# Designing a minibinder for a DUF6922 domain

The target was a DUF6922 domain-containing protein from the Microgenomates group.

Target sequence: MIPKRLQGVLWSKRVSKLDKKRDAAYIVHQVLAHGGWQDLGWLIRTYGLGRIKRVFLDNPFRGYRPEKLNFAARILLGLKGFDEGKYGQTQLGRSR

Starting minibinder: MEEFEFPEEALKHMVDNYRDFVAEMSPEQREFLDELDPDESPEEVYELIKKEEEENPEAAEYRDVYMLAFQLKRFLKKQ

A model of the two together, with the target as the first chain:
């Protein structure tokens, strides 16, 4: 069901033990934050942009590097007004 | 077309969102986007972007947008 090639992106649990509905927040964020183009294509085909957006907004996640957050939130999902501080890696961004 | 395995409707929305995002960029950042050459390899373009980050640390936040711009230019050139 979930492609085994995603195991490198979905590293917290075996892909065979993941469920697309139950684990949607984990899967969405891991693929948005760490996936390549093919992985993003799979994500969109699996959930649809609308559901991805709802999951993203309803489940804040502090694992995004700035470039990934800009791409995922602004380009892929088209978000303009969301609390970026809930999604960026720590303040994480003030460290050098 | 293997580079863009997105559903067509998703790609259309991404292009629209990309345009809105670029409109918010500084003239300097937009000028760098224009310099990205669709005939270069993805690896060469990525290295160019990394070099830009050395001179302009803010460019790191746009790394994936710059790569998208490059891929879009390549896609449109093949049309």
């Amino acid at each position: 069901m979930i492609p085994k090639r995603l195991q490198g992106v979905l590293w917290s649990k075996r892909v065979s033990k993941l469920d697309k509905k139950r684990d949607a927040a984990y899967i969405v964020h891991q693929v948005l934050a760490h996936g390549g183009w093919q992985d993003l294509g799979w994500l969109i085909r699996t959930y649809g942009l609308g559901r991805i957006k709802r999951v993203f907004l309803d489940n804040p996640f502090r694992g995004y590097r700035p470039e990934k957050l800009n791409f995922a939130a602004r380009i892929l999902l088209g978000l303009k007004g969301f609390d970026e501080g809930k999604y960026g890696q720590t303040q994480l961004g003030r460290s050098r | 077309m293997e580079e863009f395995e997105f559903p067509e409707e998703a790609l259309k929305h991404m292009v629209d969102n990309y345009r809105d995002f670029v409109a918010e960029m500084s003239p300097e950042q937009r000028e760098f986007l224009d310099e990205l050459d669709p005939d270069e390899s993805p690896e060469e373009v990525y290295e160019l972007i990394k070099k830009e980050e050395e001179e302009n640390p803010e460019a790191a936040e746009y790394r994936d947008v710059y790569m998208l711009a490059f891929q879009l230019k390549r896609f449109l050139k093949k049309q």

Every structure and every effect on binding described here was predicted by computer, not measured.

## Helices 1 and 4 and the hydrophobic patch

Carrying Ala10Val+Leu68Phe, the binder was predicted to bind far better than the starting design, and this became the parent sequence. Val10, in helix 1, lay against target Ile44 and Leu49, as alanine had. Phe68, in helix 4, kept leucine's partners, target Trp37, Phe71 and Ile75. A broad aromatic ring plausibly filled that hydrophobic patch better, although the two swaps were not tested separately.

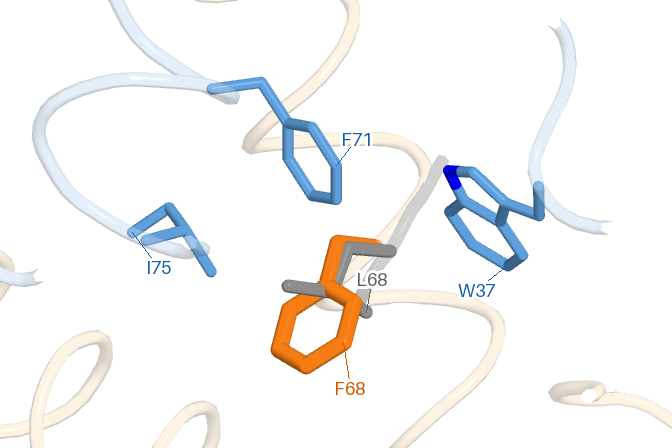
Leu68Phe beside target Trp37, Phe71 and Ile75, with the old side chain in gray, the new one in orange and target residues in blue. Each close-up shows one of several predicted models, with close polar atoms joined by dashes; only those that persist from model to model count as bonds in the text.

For Val10Ala+Tyr46Arg+Glu61Ile, predicted affinity was higher than for the parent sequence, and all three swaps were carried forward. Ala10 kept the same partners, and position 46, in helix 3, had no lasting target contact before or after. Ile61, in helix 4, retained a backbone hydrogen bond to target Asn70 and added close contact with it. Removing a negative charge near target Glu67 may also have helped. The return to Ala10 suggested that the earlier gain had come from Phe68.

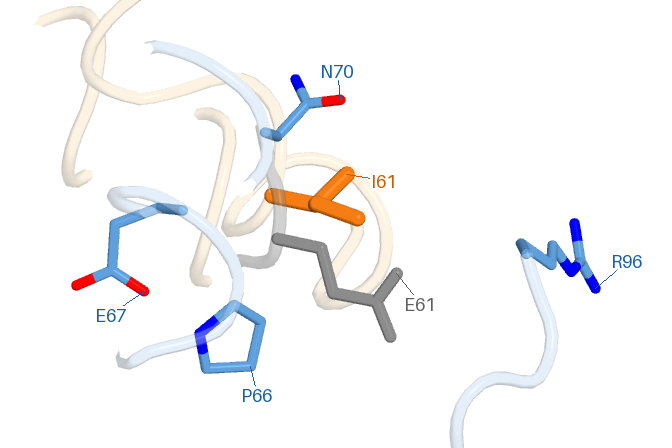
Glu61Ile with target Pro66, Glu67 and Asn70.

## The N-terminal loop and the helical contacts

Against the target, the Phe6Tyr variant was predicted to perform on par with the parent sequence, so Phe6 stayed. This loop residue had rested on target Trp37 and Leu40. Tyrosine hydrogen-bonded to the Trp37 backbone and lay along target Leu40, Gly41 and Ile44. The new bond may only have repaid the cost of taking a hydroxyl out of water.

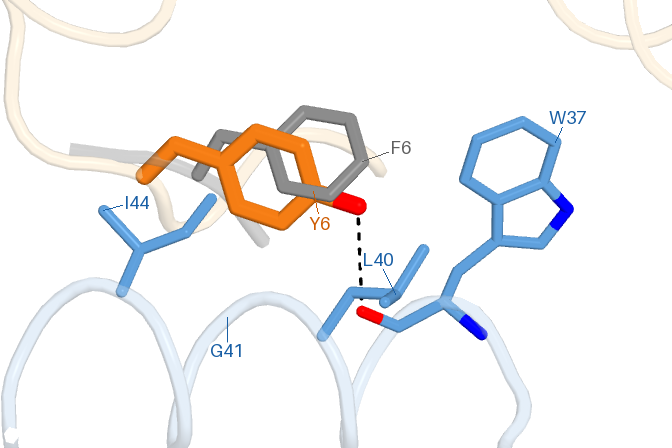
Phe6Tyr with target Trp37, Leu40, Gly41 and Ile44.

Phe21Glu, in helix 1, left predicted binding about as it was and was not kept. Glutamate still touched target Arg74 and Ile75, lost target Asn70 and formed a salt bridge with target Arg94. At this positively charged edge, an ion pair apparently could stand in for a ring.

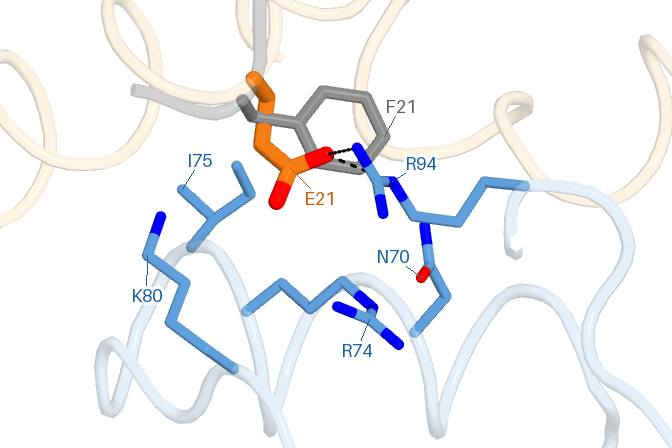
Phe21Glu with target Asn70, Arg74, Ile75 and Arg94.

With Ala60Lys+Val65Phe+Gln71Met, all in helix 4, the binder was expected to bind worse than the parent sequence. Position 60 still only grazed target Glu67, position 65 still met target Ile75, and position 71 still met target Trp37. Binder Phe21 lost target Asn70. Crowding by Phe65 was possible, but the contacts did not settle the cause.

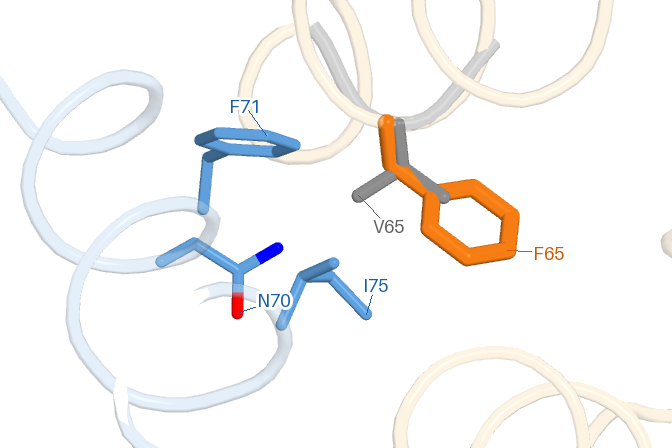
Val65Phe with target Asn70, Phe71 and Ile75.

Glu5Asp gave higher predicted affinity and joined the parent sequence. The shorter side chain gave up contact with target Gln38, while the backbone hydrogen bond to target Arg45 remained. Nearby, binder Glu3 gained a backbone-to-backbone hydrogen bond with Gln38. Shortening the side chain may have let the loop settle closer while preserving its charge.

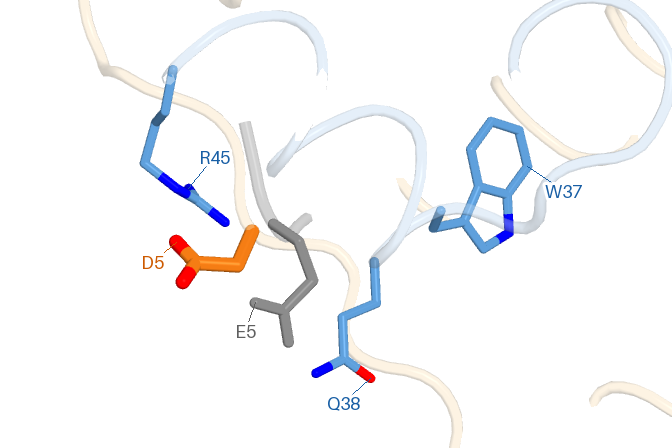
Glu5Asp with target Trp37, Gln38 and Arg45.

The Pro7Leu+Tyr18His+Ile61Val variant was predicted to perform worse than this new parent sequence. Leu7, in the loop, kept target Arg45 but lost target Ile44. His18, in helix 1, still touched target Ile75. Val61 kept the backbone bond to target Asn70, but now leaned on target Pro66 instead. Losing proline's rigidity or isoleucine's reach could each have mattered.

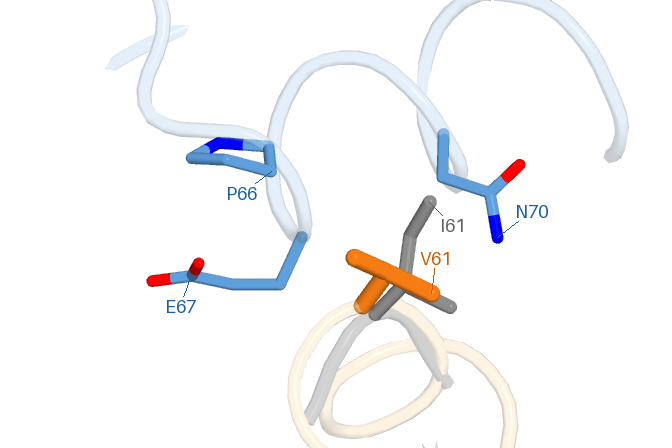
Ile61Val with target Pro66, Glu67 and Asn70.

## Helix 1 and its neighbours

Ala10Leu greatly weakened predicted binding. Alanine had fitted against target Ile44 and Leu49, whereas leucine reached Ile44 and target Leu76. Binder His13 and Met14 picked up contacts, but the loop lost its hydrogen bonds to target Gln38 and Arg45, and binder Phe6 lost target Leu40. Leucine probably acted as a wedge in a space that could take alanine or valine. Even a hydrophobic site has a size limit.

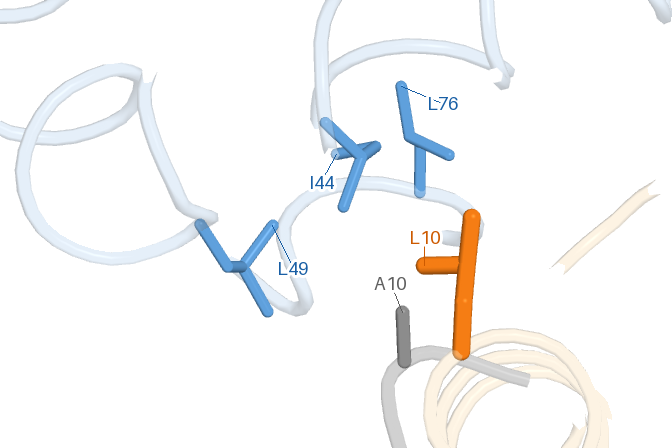
Ala10Leu with target Ile44, Leu49 and Leu76.

Carrying Phe4Pro+Glu24Trp+Val65Phe, the binder was predicted to bind far worse than the parent sequence. Pro4, in the loop, lost phenylalanine's contact with target Trp37. Trp24, in helix 1, gave up the salt bridge to target Arg74 and found no steady replacement. Phe65 stayed on target Ile75, while binder Tyr18 left it and the Glu3 backbone bond disappeared. Any of these changes could have contributed.

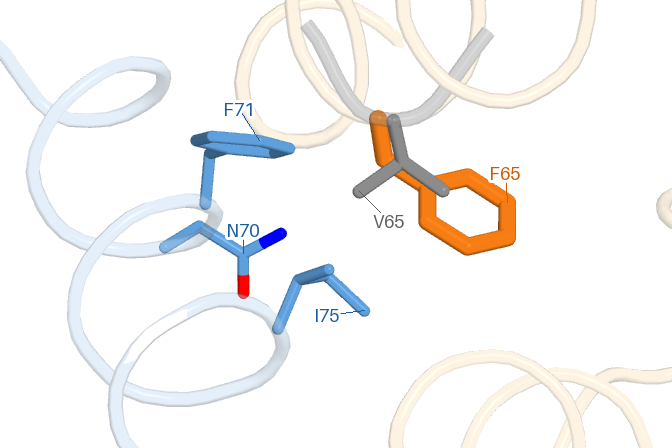
Val65Phe with target Asn70, Phe71 and Ile75.

## Around target Trp37 and Ile75

For Asp64Met, in helix 4, computed affinity was similar to that of the parent sequence, which stayed unchanged. Methionine still touched target Lys68 and Phe71 and also reached target Trp37, but the salt bridge to Lys68 and the Glu3 backbone bond were lost. The extra nonpolar contact seemingly balanced those losses.

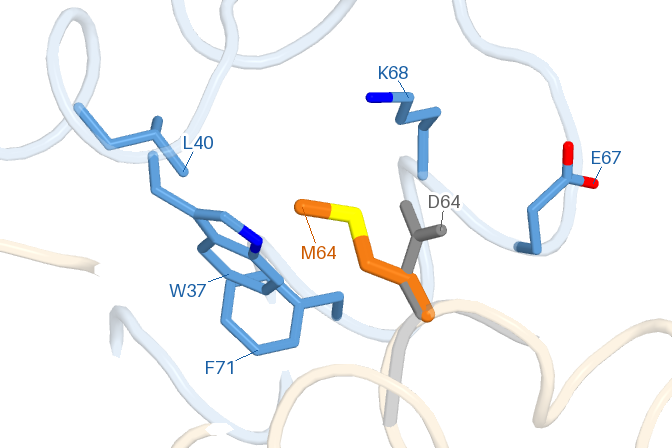
Asp64Met with target Trp37, Lys68 and Phe71.

The Glu3Phe+Phe68Tyr variant fared worse than the parent sequence in the prediction. Phe3 traded the backbone bond with target Gln38 for contact with target Trp37, which binder Gln71 no longer touched. Tyr68 kept target Trp37, Phe71 and Ile75. Its hydroxyl may have been unwelcome in that oily patch, though the loop swap could equally have been responsible.

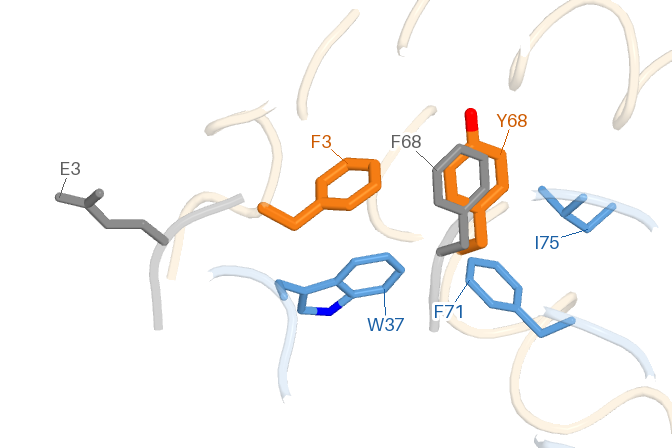
Phe68Tyr and Glu3Phe with target Trp37, Phe71 and Ile75.

Glu3Lys+Asp5Gly+Met14Leu weakened predicted binding. Lys3 had no lasting target contact, and Gly5 only brushed target Gly41 and Arg45, so both positions lost their backbone bonds. Leu14, in helix 1, kept target Leu76 and added target Leu49. A more flexible, less acidic loop may have suited the surface around Arg45 poorly.

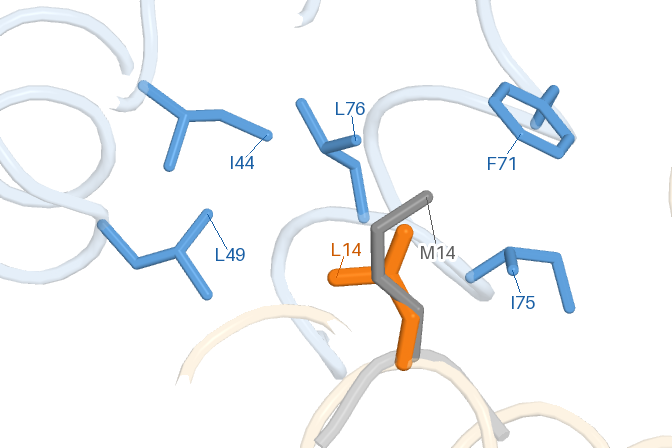
Met14Leu with target Leu49, Ile75 and Leu76.

With Tyr18Phe+Ala60Ile+Met67Asn, the binder was expected to bind much like the parent sequence, and the swaps were not retained. Phe18 met target Ile75 as tyrosine had, suggesting that the hydroxyl was dispensable. Positions 60 and 67, in helix 4, remained only marginally in contact with target Glu67 and Trp37, respectively.

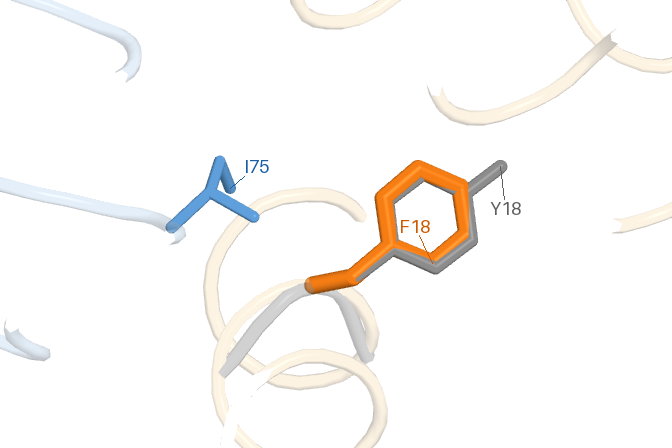
Tyr18Phe with target Ile75.

For Asp64Glu+Phe68Gln, predicted affinity was far lower than for the parent sequence. Glu64 preserved the salt bridge to target Lys68 and also touched the like-charged target Glu67. Gln68 hydrogen-bonded to target Trp37 and still met target Phe71, but lost target Ile75. The new bond was probably poor compensation for removing a ring from the hydrophobic patch.

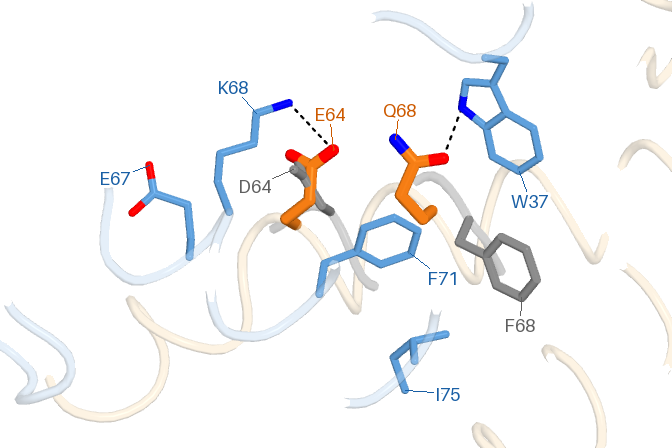
Asp64Glu and Phe68Gln with target Trp37, Glu67, Lys68, Phe71 and Ile75.

The Phe6Tyr+Phe68Gln variant was predicted to perform far worse than the parent sequence. Tyr6 kept phenylalanine's contacts and again bonded to the backbone of target Trp37. Gln68 again fell short of target Ile75, which binder Val65 also lost. Because Phe6Tyr alone had been neutral in an earlier parent sequence, Phe68Gln was the likely cause.

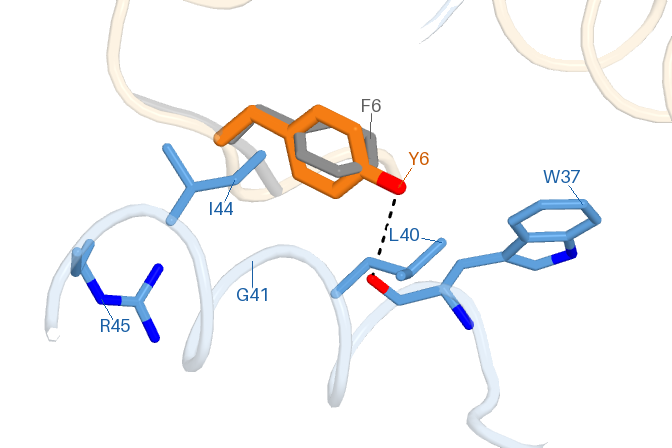
Phe6Tyr with target Trp37, Leu40, Gly41 and Ile44.

## Helix 4 and the loop

Ile61Gly reduced predicted binding. The backbone hydrogen bond to target Asn70 survived, as it had with every residue tried here, but the side-chain contact vanished. Farther away, the Glu3 backbone bond was lost and binder Phe6 left target Gly41 and Ile44. Isoleucine therefore seemed to contribute through its bulk, and glycine may also have loosened the helix.

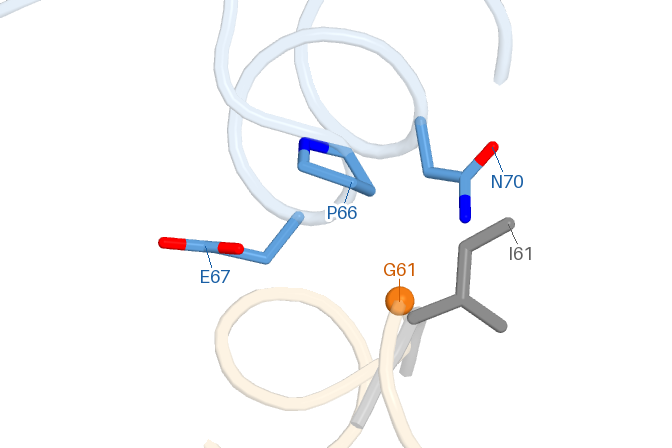
Ile61Gly with target Pro66, Glu67 and Asn70.

Carrying Glu2Ser+Ala10Asp+Ala60Tyr, the binder was predicted to bind worse than the parent sequence. Ser2 lost glutamate's contact with target Gly36 and its hydrogen bond to the backbone of target Trp37. Asp10 placed a charge against target Ile44 and Leu49, while Tyr60 reached target Pro66. The loosened loop and the charge on a nonpolar surface were both plausible costs.

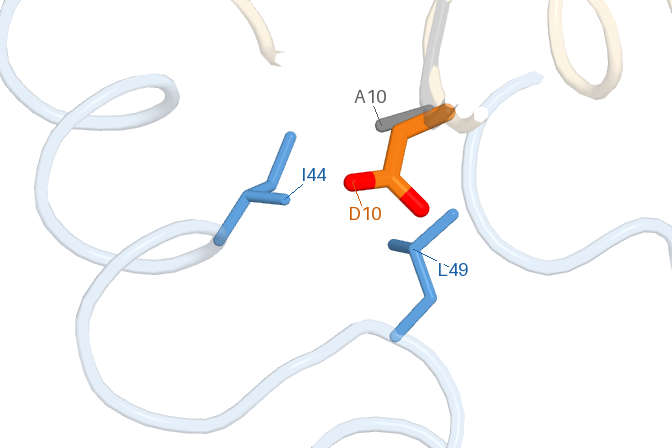
Ala10Asp with target Ile44 and Leu49.

For Phe4Tyr+Phe68Val, computed affinity was far lower than for the parent sequence. Tyr4 left target Trp37 and only skimmed target Gln38. Val68 still touched Trp37 and target Phe71 but, like glutamine, missed target Ile75. Valine was probably too small to span the patch, though the loss at position 4 may have added to the effect.

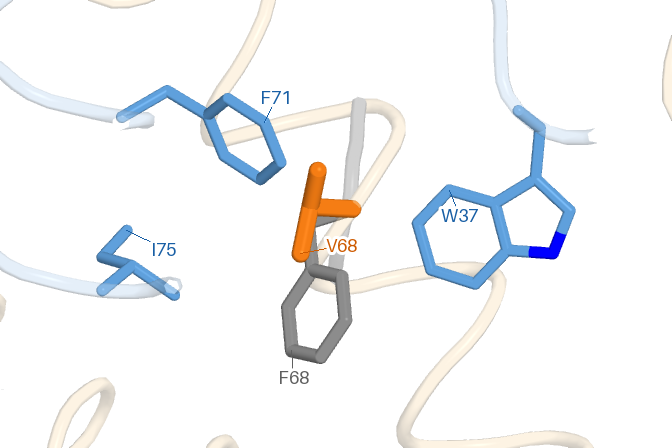
Phe4Tyr's partner swap, Phe68Val, with target Trp37, Phe71 and Ile75.

## What the target wants from a binder

The best design carried Glu5Asp+Tyr46Arg+Glu61Ile+Leu68Phe and was predicted to bind far better than the starting one, with a confidently modelled interface.

Final sequence: MEEFDFPEEALKHMVDNYRDFVAEMSPEQREFLDELDPDESPEEVRELIKKEEEENPEAAIYRDVYMFAFQLKRFLKKQ

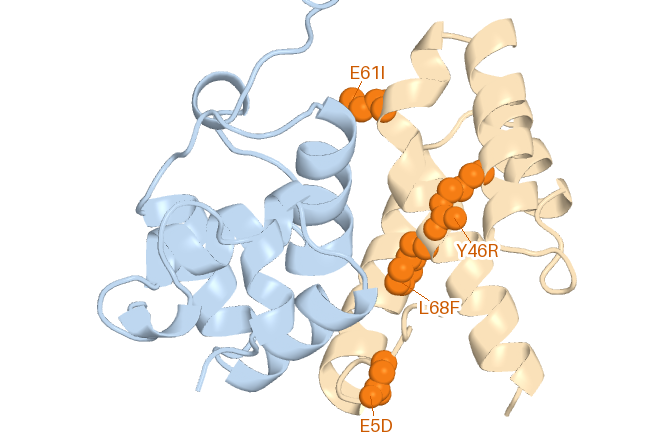
The final complex, with the target in pale blue, the binder in pale orange and side chains that differ from the start as orange spheres.

The predictions favor phenylalanine at binder position 68, spanning target Trp37, Phe71 and Ile75, and a small nonpolar residue at position 10, facing target Ile44 and Leu49. They favor isoleucine at 61, beside target Asn70, and aspartate at 5, in an acidic loop whose backbone bonds to target Gln38 and Arg45. Phe4, an aromatic residue at 6 and Pro7 complete the loop's modelled hold around target Trp37 and Ile44.

Along the positively charged rim, binder Asp20, Glu24 and Asp64 pair with target Lys80, Arg74 and Lys68, although methionine served about as well at 64. Positions 18, 21, 60 and 67 also allowed some variation.

The predictions argue most clearly against leucine at 10, glycine at 61 and glutamine at 68. On evidence from combined swaps only, they also discourage valine or tyrosine at 68, a charge at 10, phenylalanine at 65, and changes that pull the N-terminal loop away from the target.